# Reading an antibody interface on TusB

How can an antibody hold a surface where greasy side chains lie among charges, amides and exposed backbone? Covering hydrophobic groups is favorable, but any polar group covered along with them gives up water and needs a new partner. That is the problem posed by this site on TusB, a protein from Endozoicomonadaceae bacterium Pac_P3-11-1.

Target sequence: MNTLHIVNKPGSPLALCQRAILPDDGILFIEDGVYCIKENLDDMKNLTQEQSIYCLKTDCQARGIVTIHPHISVIDYDIFVTLSCQYDQVISWF

Starting antibody Fv: VH: QVQLQESGPGLVAPSQSLSITCTVSGFSLIVYSMNWVRQPPGKGLEWLGMIQVDGSTVYNSALKSRLSISKDNSKSQVFLKMNSLHTDDTARYYCARPASFYILYWGQGTTVTVSS VL: DIVLTQSPASLSASVGETVTITCRASGNVDDALAWYQQKQGKSPQLLVYYVDDLKDGVPSRFSGSGSGTQYSLKINSLQPDDFGSYYCQHSYWGTTFGGGTKLEIK

Modelled complex:
């Protein structure tokens, strides 16, 4: 069973997600959560080596985040819907 | 069980093109990005590029003009194409699945020799 | 692009010795640095990620350290199974491997 974790802001939502996230899970940053991915990999070092990392394109563009680490998948809403179908469950950390 | 298997031509003449297929199982290409890495005989590892879940690609800047990575999600296949081959392109070619920022699963690799 | 320079390029050591392999980056990699082991004829395997975090199943005699542009992999009490090549890799704004270190057991 694998989970898509959705994080919408830095701080506690990310910290709580990191305690629950498992190796085959994915993490998707939306809204203010996209600030978690801005250039600073140290904020993400507690993620396991087996997760996929995504961010929503429109939320990045709206916040002026145009330089995104290549290992993070920048996705649109169509791919978000597809991912939600591929994961067994979705958990939001708001 | 995560498995990756490369299949390539073995021997290719210089100036021709190389095509390698990576067939994966145990995970979905809809969820995971994929990398290509090569290793010339007796030499180190060289990252070639990656294809992200949305099909967008990032390439090694030194090789970008000659590389093309694509995939077919329904067939669970990732493709590497390299044009204008030189003898220096002789190497073992790996497909690999990253995890987070590191490469966790590697295929066994396939050897391609560029020789006339 | 950031270049990773490994040293030494090759190293011979006896079983039971402790060795250190270094990796110098031409710019700050923000601790996005990993180490891989490749035994002859095999695919590479992840040993260490984020400088000092051991992959599950890796013996504790392996350890990583460093920050900024200077990183090291230390192998305590070498075993015959540790023979092979070692590569550092950064994932800061791209992916680059170091040139490798070949470890031969005397």
């Amino acid at each position: 069973m694998n989970t898509l974790h959705i994080v919408n802001k830095p701080g506690s939502p990310l910290a709580l997600c990191q305690r629950a996230i498992l190796p085959d899970d994915g993490i998707l940053f939306i809204e203010d959560g996209v600030y978690c991915i801005k250039e600073n990999l140290d904020d993400m070092k507690n993620l396991t080596q087996e997760q996929s990392i995504y961010c929503l394109k429109t939320d990045c563009q709206a916040r002026g985040i145009v330089t995104i680490h290549p290992h993070i998948s920048v996705i649109d809403y169509d791919i978000f819907v597809t991912l939600s179908c591929q994961y067994d469950q979705v958990i939001s950390w708001f | 069980q995560v498995q990756l298997q490369e299949s390539g031509p073995g021997l290719v003449a210089p100036s021709q093109s190389l095509s390698i297929t990576c067939t994966v199982s145990g995970f979905s290409l809809i969820v995971y990005s994929m990398n290509w890495v090569r290793q010339p005989p007796g030499k180190g590892l060289e990252w070639l590029g990656m294809i992200q879940v949305d099909g967008s690609t990032v390439y090694n800047s030194a090789l970008k003009s000659r590389l093309s990575i694509s995939k077919d999600n329904s067939k669970s296949q990732v493709f590497l194409k390299m044009n204008s081959l030189h003898t220096d392109d002789t190497a073992r070619y790996y497909c690999a699945r990253p995890a987070s920022f590191y490469i966790l699963y590697w295929g066994q690799g396939t050897t391609v020799t560029v020789s006339s | 692009d950031i270049v990773l320079t490994q040293s030494p390029a090759s190293l011979s050591a006896s079983v039971g010795e402790t060795v250190t392999i270094t990796c110098r980056a031409s710019g700050n990699v923000d601790d996005a640095l990993a180490w891989y082991q490749q035994k002859q004829g095999k695919s590479p395997q992840l040993l260490v990620y984020y400088v000092d975090d051991l992959k599950d199943g890796v013996p504790s005699r392996f350890s990583g350290s460093g920050s900024g542009t200077q990183y090291s992999l230390k192998i305590n009490s070498l075993q015959p199974d540790d023979f092979g090549s070692y590569y550092c890799q950064h994932s800061y704004w791209g992916t680059t491997f170091g040139g490798g270190t070949k470890l031969e057991i005397k």

All structures and binding outcomes here are computed, not measured. Numbering runs sequentially along each chain. Antibody residues carry the label VH or VL, and unlabelled residues belong to TusB.

At the start, VH CDR1 lies against Tyr54, Thr82, Gln86 and Tyr87. VH Phe101 touches Leu41, Ile53, His69 and His71, while VL Trp93 covers the loop from Thr67 to Pro70. Each round makes substitutions in the best design so far and is compared with it.

## VH CDR1 and CDR2, from His71 to Tyr87

Round 1 changes VH valine 31 to glutamine and VH serine 33 to isoleucine. Computed binding goes up, and both substitutions are kept. VH Gln31 retains valine's backbone hydrogen bond to Tyr54 and its packing on Gln86 and Tyr87, and also reaches Leu83. VH Ile33 rests on His71, where serine made no steady contact. The added packing plausibly outweighs a lost hydrogen bond from VL Thr95 to His71, though the credit cannot be divided.

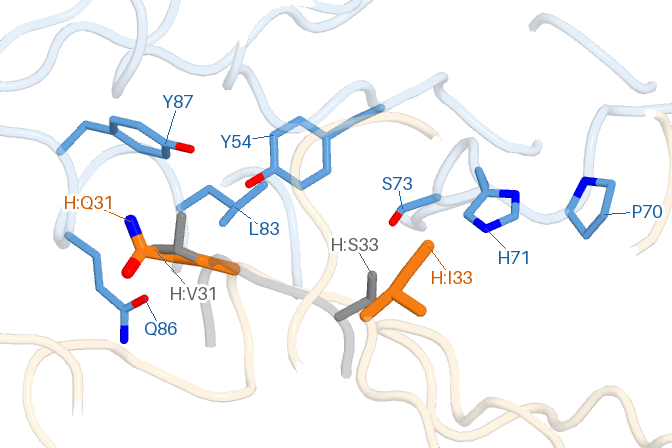
VH valine 31 to glutamine and serine 33 to isoleucine near Tyr54, His71, Leu83, Gln86 and Tyr87, with old side chains gray, new ones orange and target residues blue. Dashes in these pictures mark polar contacts in a single prediction; the text goes by what most predictions agree on, which may be fewer bonds.

Round 2 takes VH glutamine 52 to arginine. The design ranks about the same, so glutamine stays. Either side chain donates a hydrogen bond to the Pro70 backbone, and the added charge finds no acidic partner.

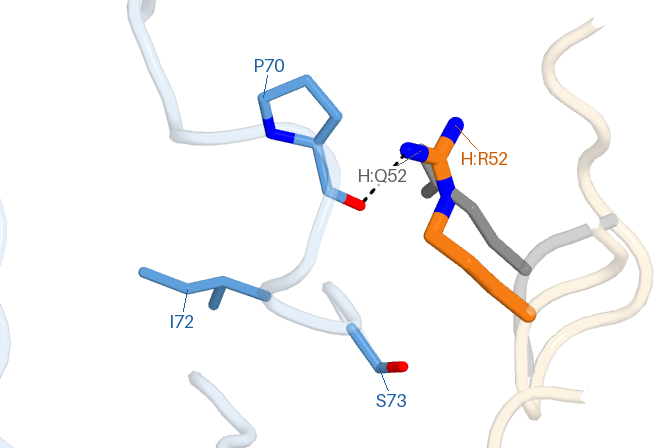
VH glutamine 52 to arginine beside Pro70, Ile72 and Ser73.

In round 3, VH glutamine 31 to lysine leaves computed binding essentially unchanged and is not adopted. Lysine keeps the Tyr54 bond and hydrogen bonds to Ser52 and the Gln86 backbone, but leaves Leu83. These two long, flexible side chains seem to serve similarly.

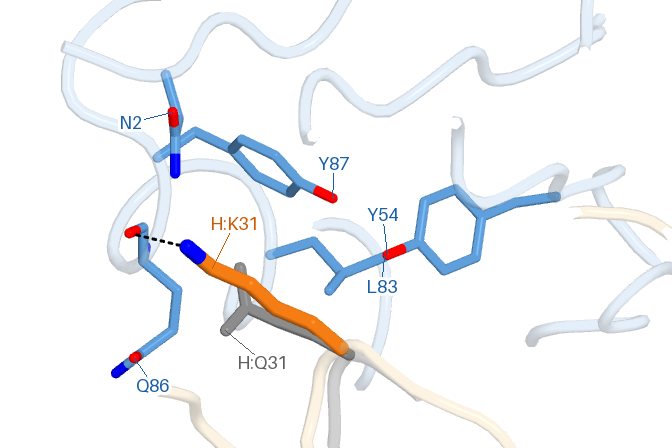
VH glutamine 31 to lysine among Tyr54, Leu83, Gln86 and Tyr87.

Round 4 changes VH isoleucine 30 to asparagine, and computed binding goes down. Asparagine still touches Thr82 and adds Gln86, but forms no hydrogen bond with either. An amide probably pays more to shed water against this helix than isoleucine does.

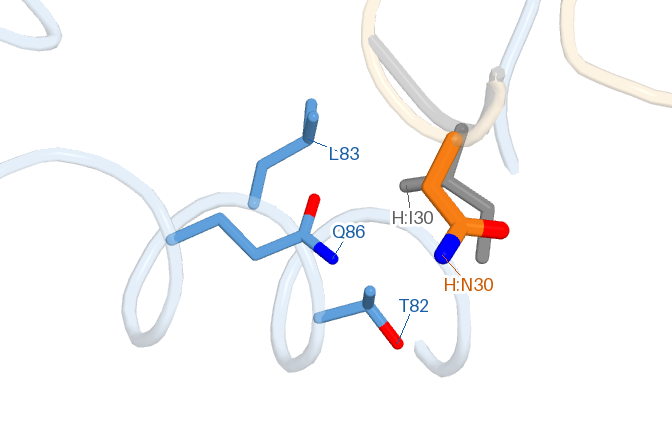
VH isoleucine 30 to asparagine facing Thr82, Leu83 and Gln86.

## VH CDR3 and its neighbors, around Asp24 and Lys45 to His71

With VH proline 98 to glutamine, round 5 ranks higher and becomes the best design so far. Proline had no steady contact and glutamine only grazes His71, so direct contact explains little. Removing proline's ring may let the loop settle differently: VH Tyr105 now hydrogen bonds to Asp24 and VH Ile30 reaches Ile79, although VL Ser91 loses its bond to His69.

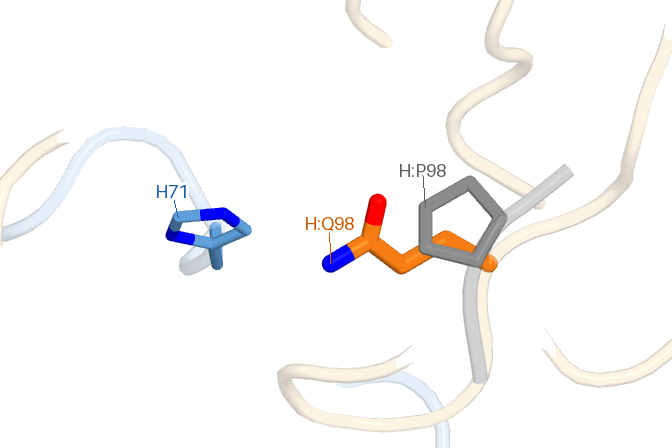
VH proline 98 to glutamine near His71.

Round 6 combines VH serine 100 to threonine, VH tyrosine 105 to alanine and VL tyrosine 92 to phenylalanine. It ranks lower. Threonine preserves the backbone pairing with Gln51 but gives up packing on Gln49, alanine cannot bond to Asp24, and VH Phe101 slips off Ile53. VL position 92 is peripheral with either ring. No single cause can be separated out.

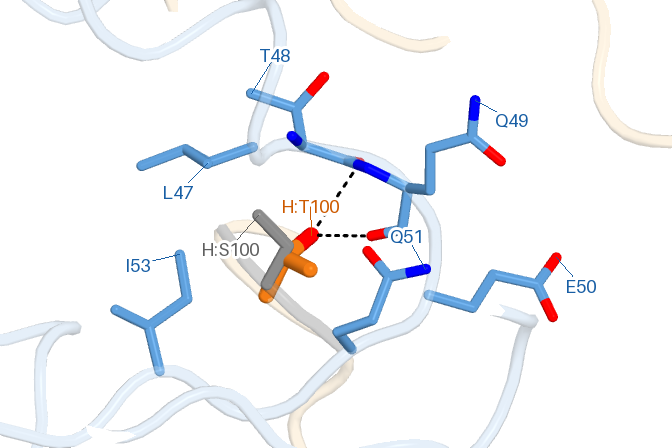
VH serine 100 to threonine beside Thr48, Gln49, Glu50 and Gln51.

Round 7 pairs VH valine 53 to proline with VL tyrosine 92 to leucine, and computed binding goes down. Proline keeps valine's contact with Ser73 but loses Ile79. Leucine, like tyrosine, hardly meets the target, yet the adjacent VL Trp93 loses its hydrogen bond to His69. Either substitution could be unsettling its loop.

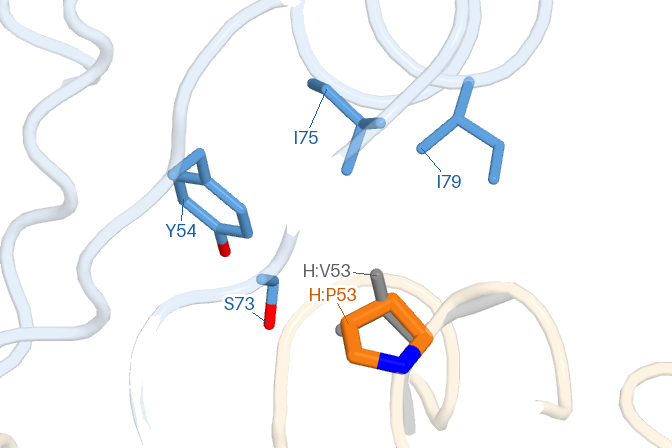
VH valine 53 to proline near Ser73, Ile75 and Ile79.

In round 8, VH arginine 97 to leucine and VL tyrosine 50 to threonine give a design that ranks lower. Leucine cannot replace arginine's salt bridge with Asp24. Threonine still touches Lys45 but lacks the earlier backbone hydrogen bond, and VH Phe101 loses Leu41. The lost charge pair is a reasonable suspect, though it is not tested alone.

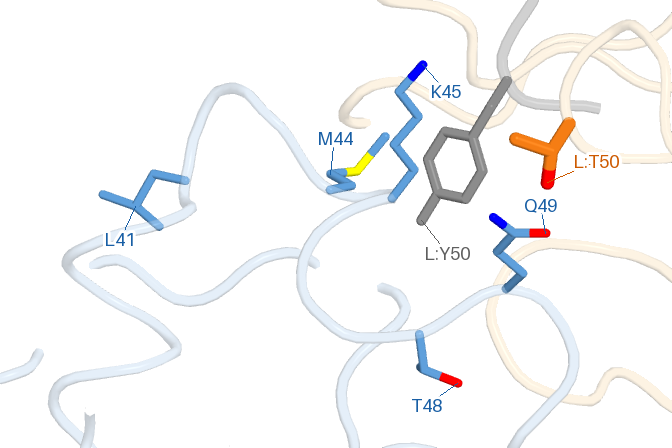
VL tyrosine 50 to threonine near Leu41, Lys45, Thr48 and Gln49.

Round 9 changes VH serine 100 to glycine, VL tyrosine 49 to histidine and VL tryptophan 93 to glycine. Computed binding holds about level, and none is carried forward. The backbone bond at VH position 100 shifts from Gln51 to Glu50, histidine loses tyrosine's hold on Gln49 and Glu50, and tryptophan's broad contact with Thr67 to Pro70 all but vanishes. VH Gln52 gains bonds to Ile72 and Ser73, but the contacts do not really explain why so much loss is tolerated.

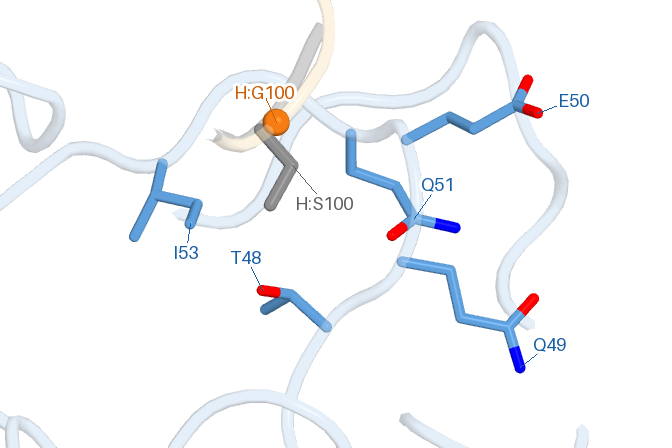
VH serine 100 to glycine beside Gln49, Glu50 and Gln51.

Round 10 brings VH tyrosine 32 to glutamine, VH serine 100 to arginine and VL aspartate 31 to glycine. It ranks far lower. Arginine hydrogen bonds to the backbones of Met44, Thr48 and Gln49, but serine's pairing with Gln51 is gone. VH position 32 trades Asp24 for Ser52, and VH Arg97 loses its salt bridge. Glycine removes a like charge near Asp42, along with the packing there. One reading is that a bulky cation crowded against the target costs more than its new bonds repay.

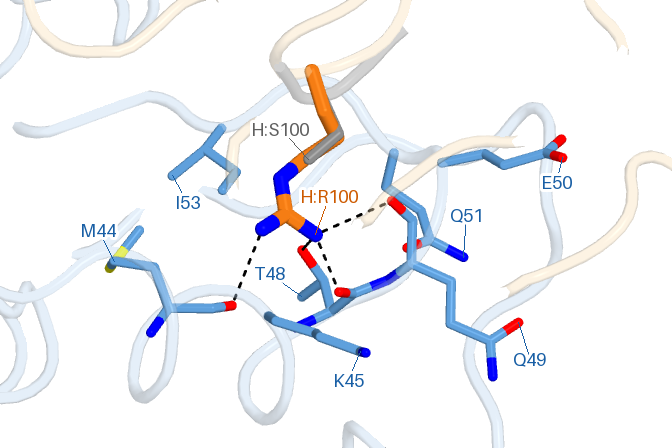
VH serine 100 to arginine among Met44, Thr48, Gln49, Glu50, Gln51 and Ile53.

Round 11 changes VH serine 28 to proline, VH alanine 99 to leucine and VL tyrosine 49 to methionine. Computed binding goes up, and all three are kept. Proline stays against Gln86 without serine's hydrogen bond. Leucine, like alanine, packs on Glu50, and methionine now packs there in place of tyrosine's hydrogen bond. Both may suit the carbon stem of this glutamate. VH Gln31 also gains a bond to Asn2, so the benefit could have several sources.

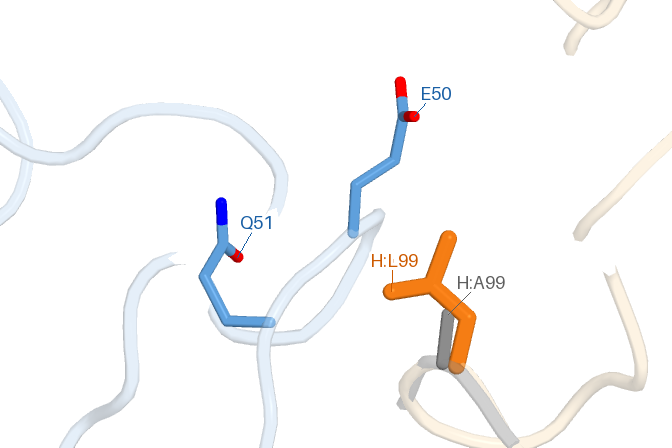
VH alanine 99 to leucine beside Glu50 and Gln51.

## The VL loops, along Asn40 to Asp42 and Thr67 to Pro70

Round 12 makes VH leucine 99 to serine, VL alanine 32 to leucine and VL tryptophan 93 to glycine, and ranks lower. Serine still touches Glu50, while glycine again uncovers most of the Thr67 to Pro70 loop. VL Leu32 adds His69 to its contact with Leu41, but nearby VL Asp30 loses its bonds to the Leu41 and Asp42 backbones, perhaps through crowding. Since round 9 tolerates the same glycine, losing tryptophan need not be the cause.

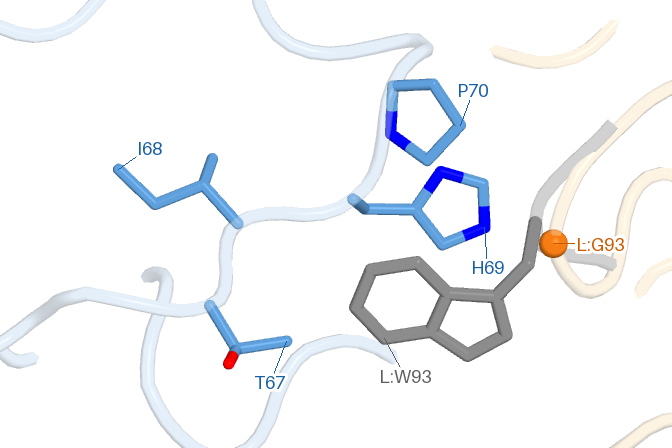
VL tryptophan 93 to glycine over Thr67, Ile68, His69 and Pro70.

In round 13, VH tyrosine 32 to phenylalanine and VL aspartate 30 to glutamate make no clear difference to computed binding, and neither is kept. Glutamate reproduces aspartate's contacts with Asn40, Leu41 and Asp42. Phenylalanine lacks the hydroxyl that bonded to Asp24, suggesting that this bond is dispensable.

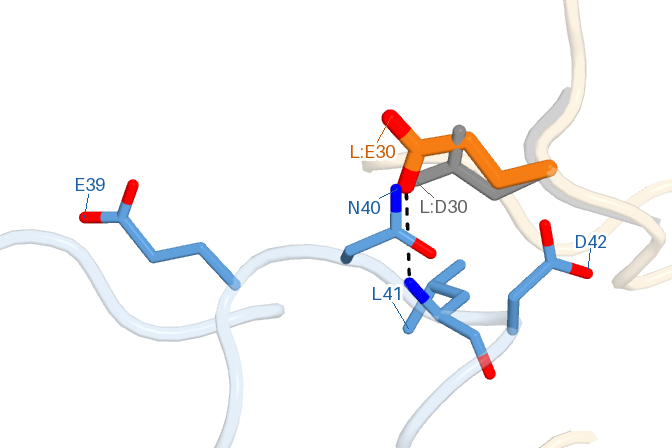
VL aspartate 30 to glutamate beside Asn40, Leu41 and Asp42.

## The rim of the site, at Tyr87, Ile79 and Lys45

Round 14 changes VH glutamine 31 to histidine, and computed binding goes down. Histidine keeps Tyr54, Leu83 and Tyr87 and still bonds to Gln86, but loses glutamine's bonds to Asn2 and the Gln86 backbone. VH Pro28 also leaves Gln86. A rigid ring may place its polar atoms less well than flexible glutamine or lysine can.

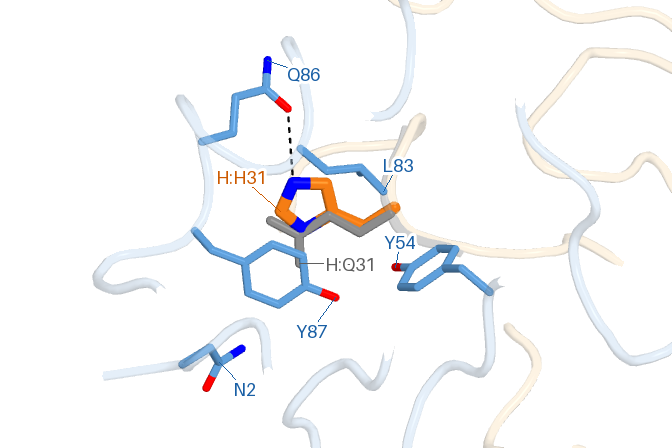
VH glutamine 31 to histidine among Asn2, Tyr54, Leu83, Gln86 and Tyr87.

Round 15 joins VH aspartate 54 to phenylalanine with VL aspartate 53 to glutamine. The design ranks lower. Phenylalanine packs on Asp76 and Ile79, where aspartate made little contact, while glutamine forfeits a salt bridge with Lys45 and a hydrogen bond to Gln49. That bridge also disappears in round 9 without a net penalty, so placing a ring against charged Asp76 may contribute.

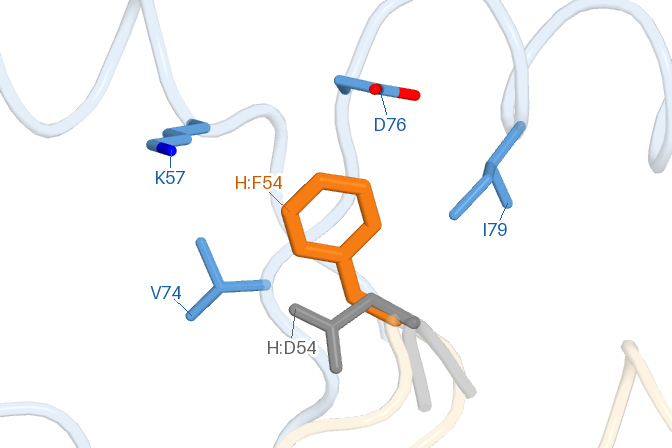
VH aspartate 54 to phenylalanine near Val74, Asp76 and Ile79.

## What the site asks of a binder

The best design overall comes from round 11. It ranks far higher than the start and has a confidently predicted interface, carrying VH Pro28, Gln31, Ile33, Gln98 and Leu99, and VL Met49.

Final design: VH: QVQLQESGPGLVAPSQSLSITCTVSGFPLIQYIMNWVRQPPGKGLEWLGMIQVDGSTVYNSALKSRLSISKDNSKSQVFLKMNSLHTDDTARYYCARQLSFYILYWGQGTTVTVSS VL: DIVLTQSPASLSASVGETVTITCRASGNVDDALAWYQQKQGKSPQLLVMYVDDLKDGVPSRFSGSGSGTQYSLKINSLQPDDFGSYYCQHSYWGTTFGGGTKLEIK

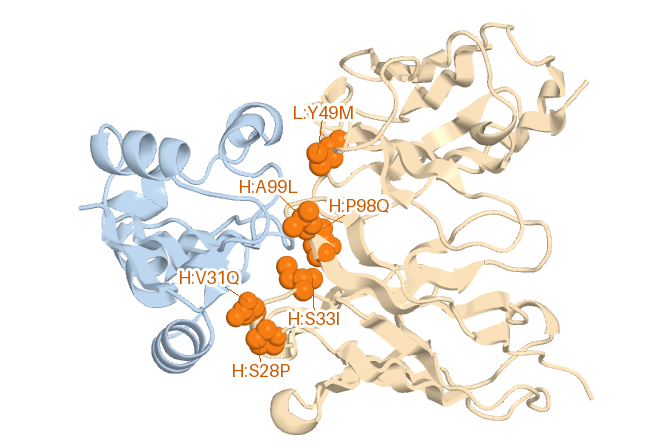
The final complex, with TusB pale blue, the antibody pale orange and side chains that differ from the start as orange spheres.

The predictions favor a hydrophobic center, with VH Phe101 among Leu41, Met44, Ile53, His69, His71 and Ile72, and VH Ile33 on His71. VL Trp93 covers the neighboring loop, although its necessity is uncertain. Nonpolar side chains at VH 99 and VL 49 appear to suit Glu50, which also has a charge partner in VL Lys55.

Around this center, the clearest single-position preferences are isoleucine over asparagine at VH 30, a long, flexible polar residue at VH 31, and glutamine over proline at VH 98. The favored design also keeps a small residue at VH 100 for backbone pairing with Gln51, VH Arg97 opposite Asp24, and VL Asp52 and Asp53 opposite Lys45.

The predictions argue against asparagine at VH 30 and histidine at VH 31. More tentatively, since these come from combined substitutions, they discourage arginine at VH 100, proline at VH 53, phenylalanine at VH 54, extra bulk at VL 32 and removal of the charge pairs.